Client: Which surface of the target would this binder cover? The target is an AMP-binding enzyme from Gammaproteobacteria, or possibly one domain of it, and the binder is an 85-residue minibinder.
Target sequence: MIKSGGEWVSSLALEDLIGQHPDVAAVAVVARPDPDWGECPHALVVARPDDDQLDAEAIRSHLQQYVDAGRISSWWVPREIELVDDIPRTSVGKIDKKAIRHRLAQS
Starting binder sequence: SLRRIVREIAAEAEHMTIADILEELQRRLRRVLGSVVARRVVNRIRDALWDNGQSSRNVEKLMRFIEEQLVIAVAEELRRAYLNQ

Consultant: It covers a patch built from three stretches of the target: Lys3 to Glu7, Pro35 to Cys40, and Ser73 to Arg79. Two tryptophans, Trp37 and Trp75, give the patch broad aromatic surface. Gly5 and Gly6 leave backbone exposed, and Lys3, Glu7, Asp36 and Arg79 add charge. The binder meets it with its second and third helices and two loops. Structures and outcomes here are both computed, not measured, so whether any design really binds is unknown.

Client: Assume phenylalanine in place of the binder's Glu23 (helix 2) and isoleucine in place of its Arg46 (helix 3) were introduced. Is binding predicted to drop?

Consultant: Yes, it's predicted to drop, so the starting design remains the running best. Glu23 forms a salt bridge with the target's Lys3, and Arg46 hydrogen-bonds to the backbone of Gly5 while packing against Glu7, Trp37 and Trp75. Neither replacement is placed reliably by the prediction. Both are uncharged, which probably costs the pairing with Lys3, though the two effects can't be separated.

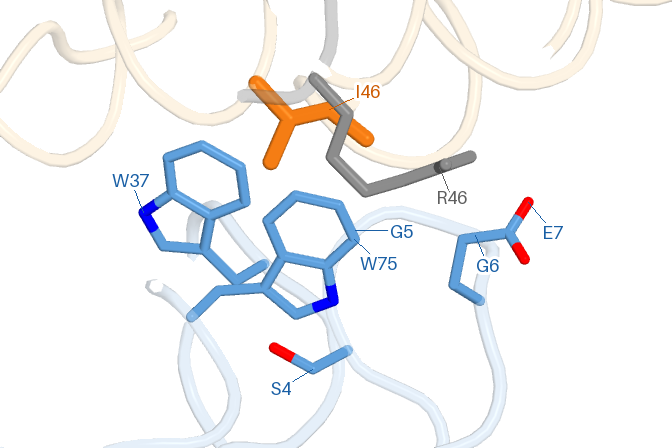
Isoleucine (orange) in place of the binder's Arg46 (gray), with target residues including Gly5, Glu7, Trp37 and Trp75 in blue. Only one of the repeated predictions is pictured each time, with dashes for its possible hydrogen bonds; the text follows the consensus of the predictions, so the two can differ.

Client: Would you expect phenylalanine in place of Leu22 (helix 2), together with histidine in place of Arg46, to destabilise the complex?

Consultant: Yes, the complex is likely destabilised, and the running best is unchanged. Leu22 makes only light contact with the target's Gly5, whereas Arg46 has the broader role just described. The new side chains have no dependable predicted position. Histidine is shorter than arginine and may not cover the same ground, but phenylalanine could share the blame.

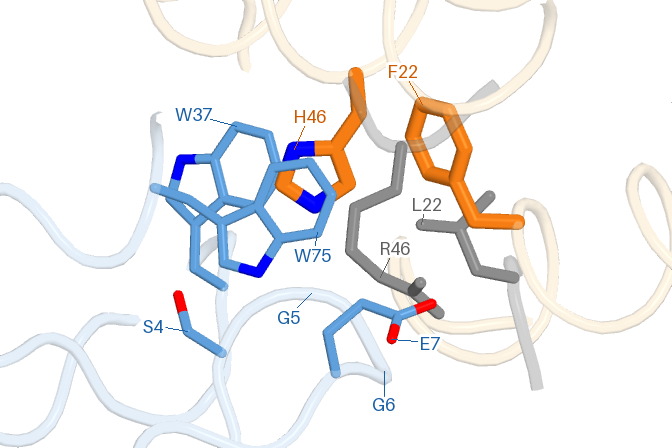
Histidine in place of Arg46 and phenylalanine in place of Leu22, near the target's Gly5, Glu7, Trp37 and Trp75.

Client: What's the binding verdict on aspartate in place of Asn58, in a binder loop?

Consultant: Indifferent: no real change is predicted, and the running best stays. Neither asparagine nor aspartate holds a lasting contact with the target, so the added negative charge probably has little nearby to act on.

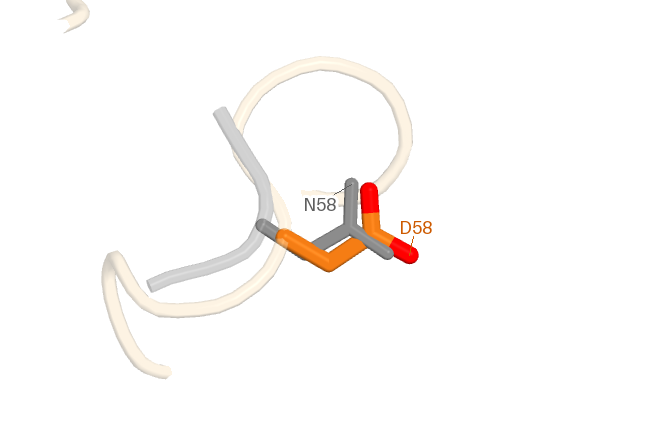
Aspartate in place of Asn58, with no target residue close enough to be drawn.

Client: Assume tyrosine in place of Leu22 were introduced alone. Is binding predicted to drop?

Consultant: Yes, it's predicted to drop, and the design isn't carried forward. Leucine touches the target's Gly5 lightly; tyrosine's position is uncertain. The larger, more polar ring probably suits this spot less well. As the only mutation, it accounts for the whole predicted loss.

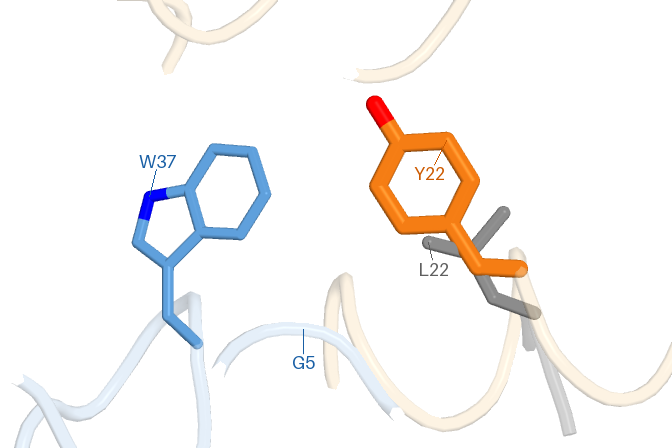
Tyrosine in place of Leu22, beside the target's Gly5 and Trp37.

Client: Would you expect valine in place of Asp47, on helix 3, to destabilise the complex?

Consultant: Yes, it's likely destabilised, so the running best stands. Asp47 hydrogen-bonds to the target's Trp75. Valine's side chain can't form a hydrogen bond, which is the likely reason for the loss, although its modelled position is unsure.

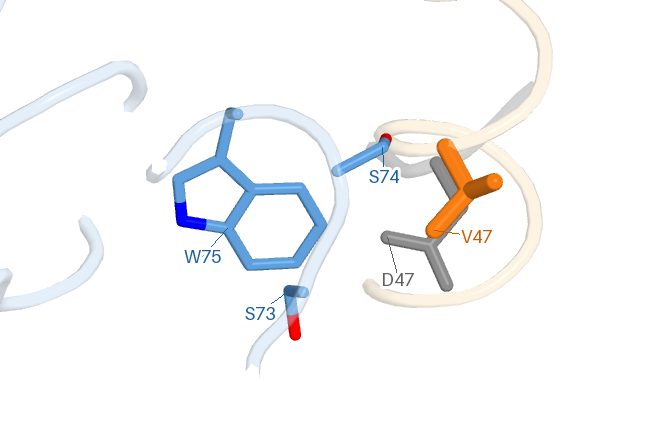
Valine in place of Asp47, near the target's Ser73, Ser74 and Trp75.

Client: What's the binding verdict on glutamate in place of Leu49 (helix 3) plus tyrosine in place of Ser56 (loop)?

Consultant: Unfavorable: weaker binding is predicted, and the running best holds. Leu49 rests against the target's Trp37, while Ser56 hydrogen-bonds to Asp36 through both its backbone and its side chain. The prediction settles on no clear position for either newcomer. A charge facing Trp37 and a bulky ring near Asp36 are both plausible problems, and nothing here separates them.

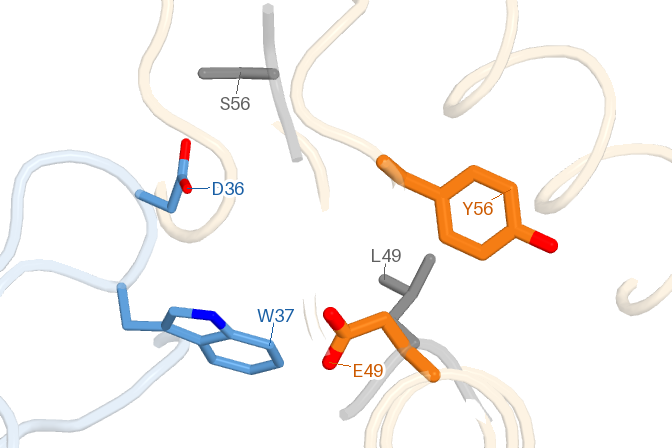
Glutamate in place of Leu49 and tyrosine in place of Ser56, laid onto the earlier design's pose near the target's Asp36 and Trp37.

Client: Assume asparagine in place of Thr17 (loop) and valine in place of Leu70 (helix 4) were introduced. Is binding predicted to drop?

Consultant: No, it's predicted to rise, and by a large margin, so this design becomes the running best. Thr17 packs against the target's Asp36; Asn17 keeps that contact and adds a side-chain hydrogen bond to the backbone of Pro35. Residue 70 has no steady target contact before or after. The new bond may explain part of the gain, but the mutations came together, so a contribution from Val70 remains possible.

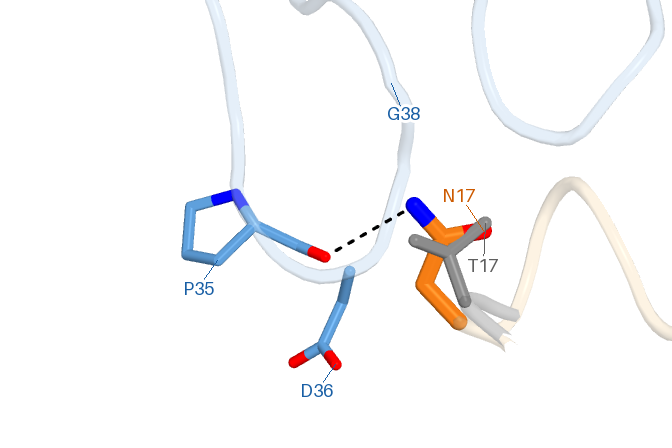
Asparagine in place of Thr17, near the target's Pro35, Asp36 and Gly38.

Client: Would you expect glutamine in place of Arg39 and methionine in place of Arg46, both on helix 3, to destabilise the complex?

Consultant: Yes, likely destabilised, so the running best keeps both arginines. The salt bridge from Arg39 to the target's Glu7 becomes a plain hydrogen bond. Met46 still packs on Gly5, Glu7, Trp37 and Trp75 but loses the hydrogen bond to Gly5's backbone. Nearby, Asp47 switches its bond from Trp75 to Ser74. Losing two positive charges near Glu7 probably hurts, with the shares unknown.

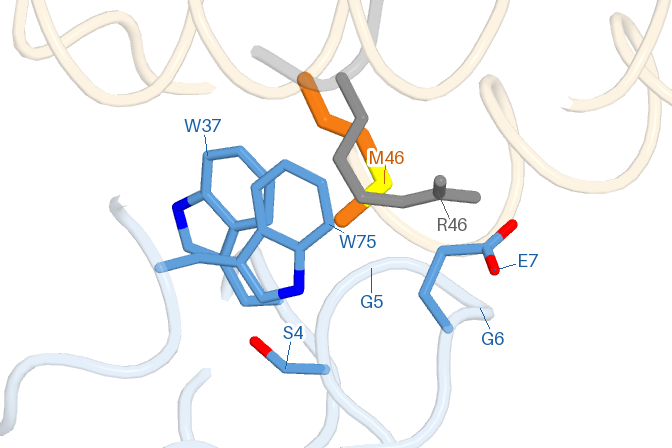
Methionine in place of Arg46, near the target's Gly5, Glu7, Trp37 and Trp75.

Client: What's the binding verdict on histidine in place of Arg46, this time alone?

Consultant: Unfavorable: much weaker binding is predicted, and the running best is kept. Histidine still packs against the target's Gly5, Glu7, Trp37 and Trp75, but the hydrogen bond to Gly5's backbone disappears. Packing alone apparently doesn't replace arginine's mix of contact, polarity and charge.

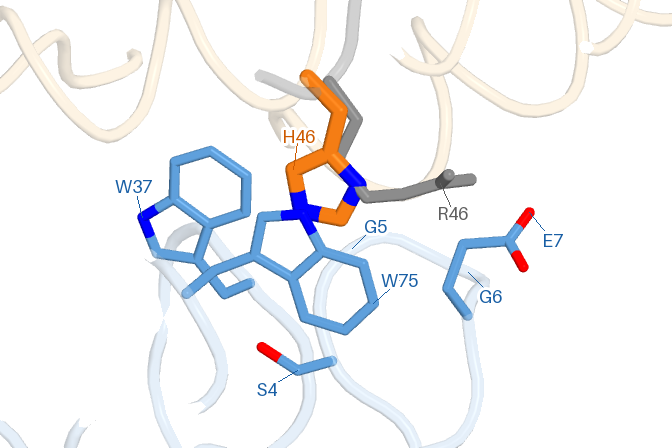
Histidine in place of Arg46, near the target's Gly5, Glu7, Trp37 and Trp75.

Client: Assume tyrosine in place of Leu22 and lysine in place of Arg46 were introduced. Is binding predicted to drop?

Consultant: Yes, it's predicted to drop sharply, leaving the running best as it was. Leu22 packs on the target's Gly5, and Arg46 bonds to that residue's backbone. Neither replacement has a trustworthy modelled position. Lysine keeps the positive charge, so charge alone may not be enough at 46, but Tyr22 was already unfavorable by itself and clouds the reading.

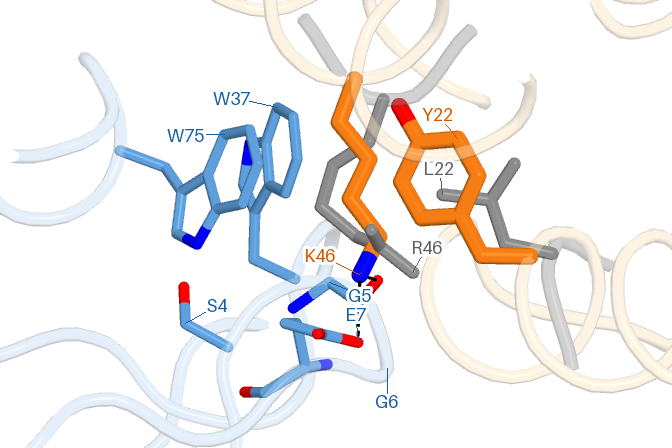
Lysine in place of Arg46 and tyrosine in place of Leu22, near the target's Gly5, Glu7, Trp37 and Trp75.

Client: Would you expect histidine in place of Arg39 and valine in place of Leu49 to destabilise the complex?

Consultant: No, the complex is likely stabilised, and this design becomes the running best. Arg39's salt bridge with the target's Glu7 gives way to a hydrogen bond plus packing from His39. Val49 still packs on Trp37, and Ile18 gains an extra backbone hydrogen bond to Asp36. The closer contact with Glu7 may help, but the gain belongs to the pair.

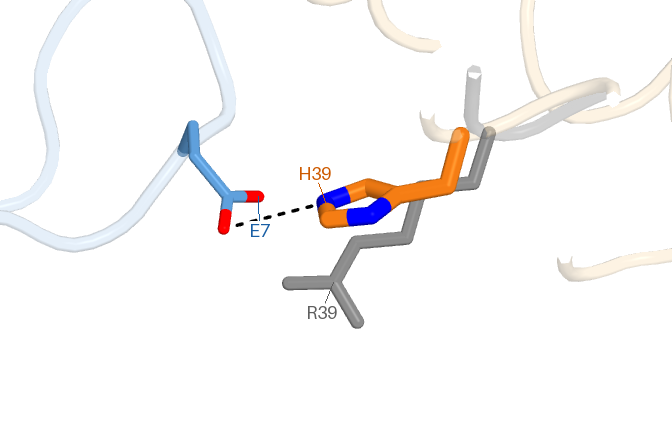
Histidine in place of Arg39, facing the target's Glu7.

Client: What's the binding verdict on aspartate in place of Asn17 and isoleucine in place of Val49?

Consultant: Unfavorable: much weaker binding is predicted, so Asn17 and Val49 stay in the running best. Asn17 bonds to the backbone of the target's Pro35 and packs on Asp36; Val49 packs on Trp37. Both new side chains are placed without confidence. A negative charge at 17 probably repels Asp36, though isoleucine's part is unresolved.

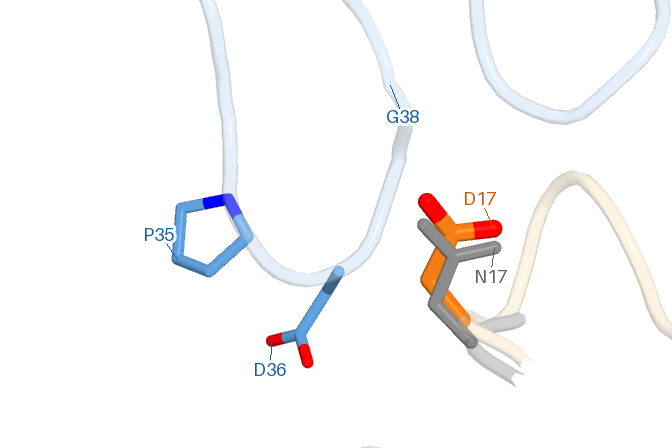
Aspartate in place of Asn17, near the target's Pro35, Asp36 and Gly38.

Client: Assume lysine in place of Ile18 (helix 2) and glycine in place of Trp50 (helix 3) were introduced. Is binding predicted to drop?

Consultant: Yes, a large drop is predicted, and the running best is retained. Trp50 packs across the target's Trp37, Cys40, Ser74, Trp75 and Arg79, and Ile18 packs on Asp36 and Trp37. The new residues' positions are unclear, but glycine has no side chain to fill tryptophan's place. That probably matters, without showing how much lysine adds.

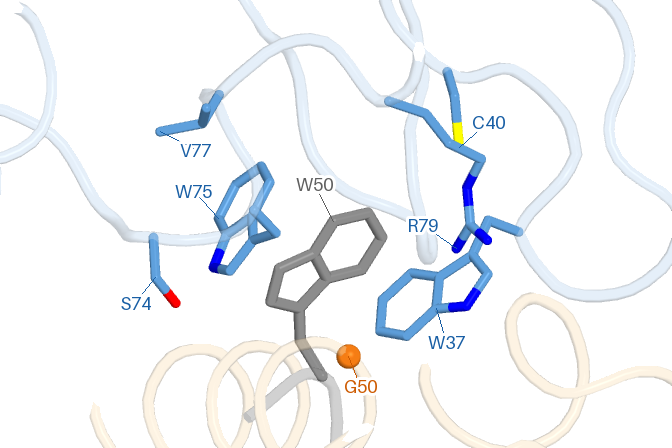
Glycine in place of Trp50, laid onto the earlier design's pose near the target's Trp37, Cys40, Ser74, Trp75 and Arg79.

Client: Would you expect lysine in place of Ile18, with arginine in place of His39, to destabilise the complex?

Consultant: Yes, likely destabilised, and severely, so the running best is untouched. Lys18 keeps its packing on the target's Asp36 and Trp37 and one backbone-to-backbone bond with Asp36, but loses the extra backbone bond. Arg39 restores the salt bridge with Glu7 but loses histidine's packing. Elsewhere, Arg46 loses contact with Trp37, and Asp51 loses its bond to Ser74. A charged chain probably suits Trp37 less than isoleucine, but the cause stays shared.

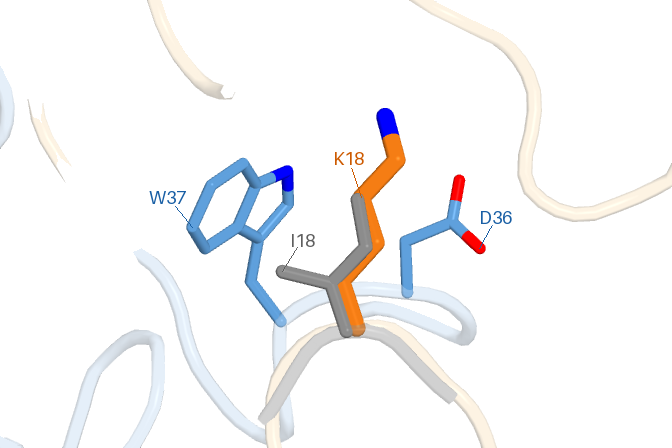
Lysine in place of Ile18, near the target's Asp36 and Trp37.

Client: What's the binding verdict on serine in place of Asp47?

Consultant: Favorable: stronger binding is predicted, and this design becomes the running best. Aspartate and serine both hydrogen-bond to the target's Trp75, so the listed contacts don't explain the gain. Serine is smaller and uncharged, which may simply suit the spot better.

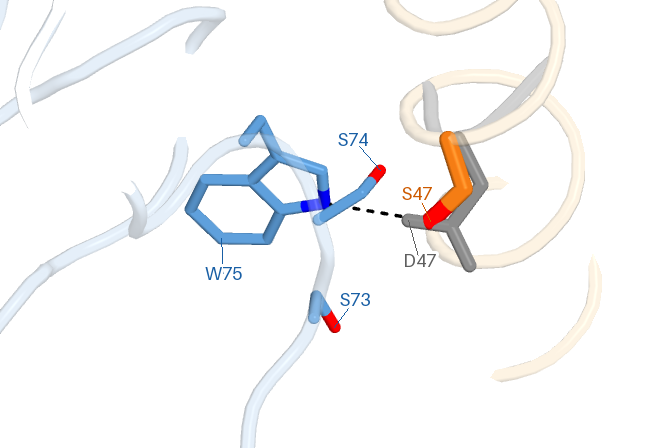
Serine in place of Asp47, near the target's Ser73, Ser74 and Trp75.

Client: Assume proline in place of Ala19 (helix 2) and tyrosine in place of Arg46 were introduced. Is binding predicted to drop?

Consultant: Yes, it's predicted to drop steeply, and the running best stays put. Pro19 still packs on the target's Gly5 and Trp37 but loses the backbone-to-backbone bond with Asp36, in keeping with proline's limited capacity for such bonds. Tyr46 keeps the bond to Gly5's backbone but loses contact with Glu7. Asn17 also loses its contacts with Pro35 and Asp36. The two mutations can't be judged apart.

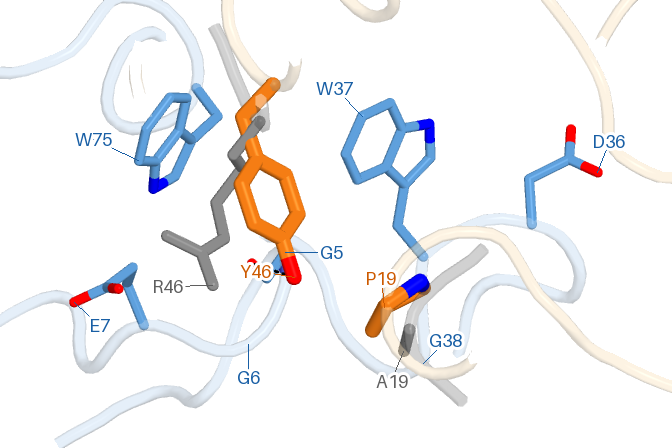
Tyrosine in place of Arg46 and proline in place of Ala19, near the target's Gly5, Glu7, Asp36, Trp37 and Trp75.

Client: Which design finishes best overall?

Consultant: The one with serine at 47, which also carries Asn17, His39, Val49 and Val70. Its predicted binding is far stronger than the starting design's.
Final binder sequence: SLRRIVREIAAEAEHMNIADILEELQRRLRRVLGSVVAHRVVNRIRSAVWDNGQSSRNVEKLMRFIEEQVVIAVAEELRRAYLNQ

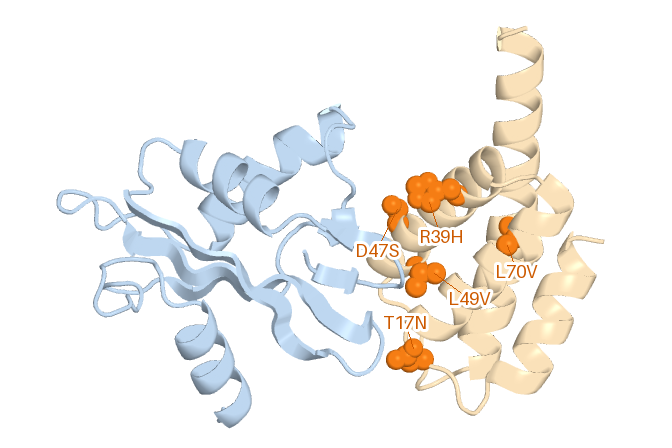
The whole final complex, with the target in pale blue, the binder in pale orange, and the side chains that differ from the start as orange spheres.

Client: What does this target want from a binder?

Consultant: The predictions favor arginine at 46, reaching Gly5's backbone and packing beside Glu7 and the tryptophans. Every replacement there scores worse, and histidine does so alone. At 47 they favor a small polar residue that bonds to Trp75: serine beats aspartate, and valine loses.

Around Trp37, they favor uncharged bulk: Trp50, Ile18 and a modest aliphatic residue at 49. The evidence comes from paired mutations, so it is less certain. Leucine suits 22, where tyrosine alone is unfavorable.

Near Asp36, asparagine at 17, alanine at 19 and serine at 56 look suitable, and an added negative charge, proline or a bulky ring looks risky. Histidine at 39 seems to suit Glu7, and Glu23 pairs with Lys3. These readings, too, rest on combined mutations. Above all, avoid trading a side chain that both packs and bonds for one that only packs.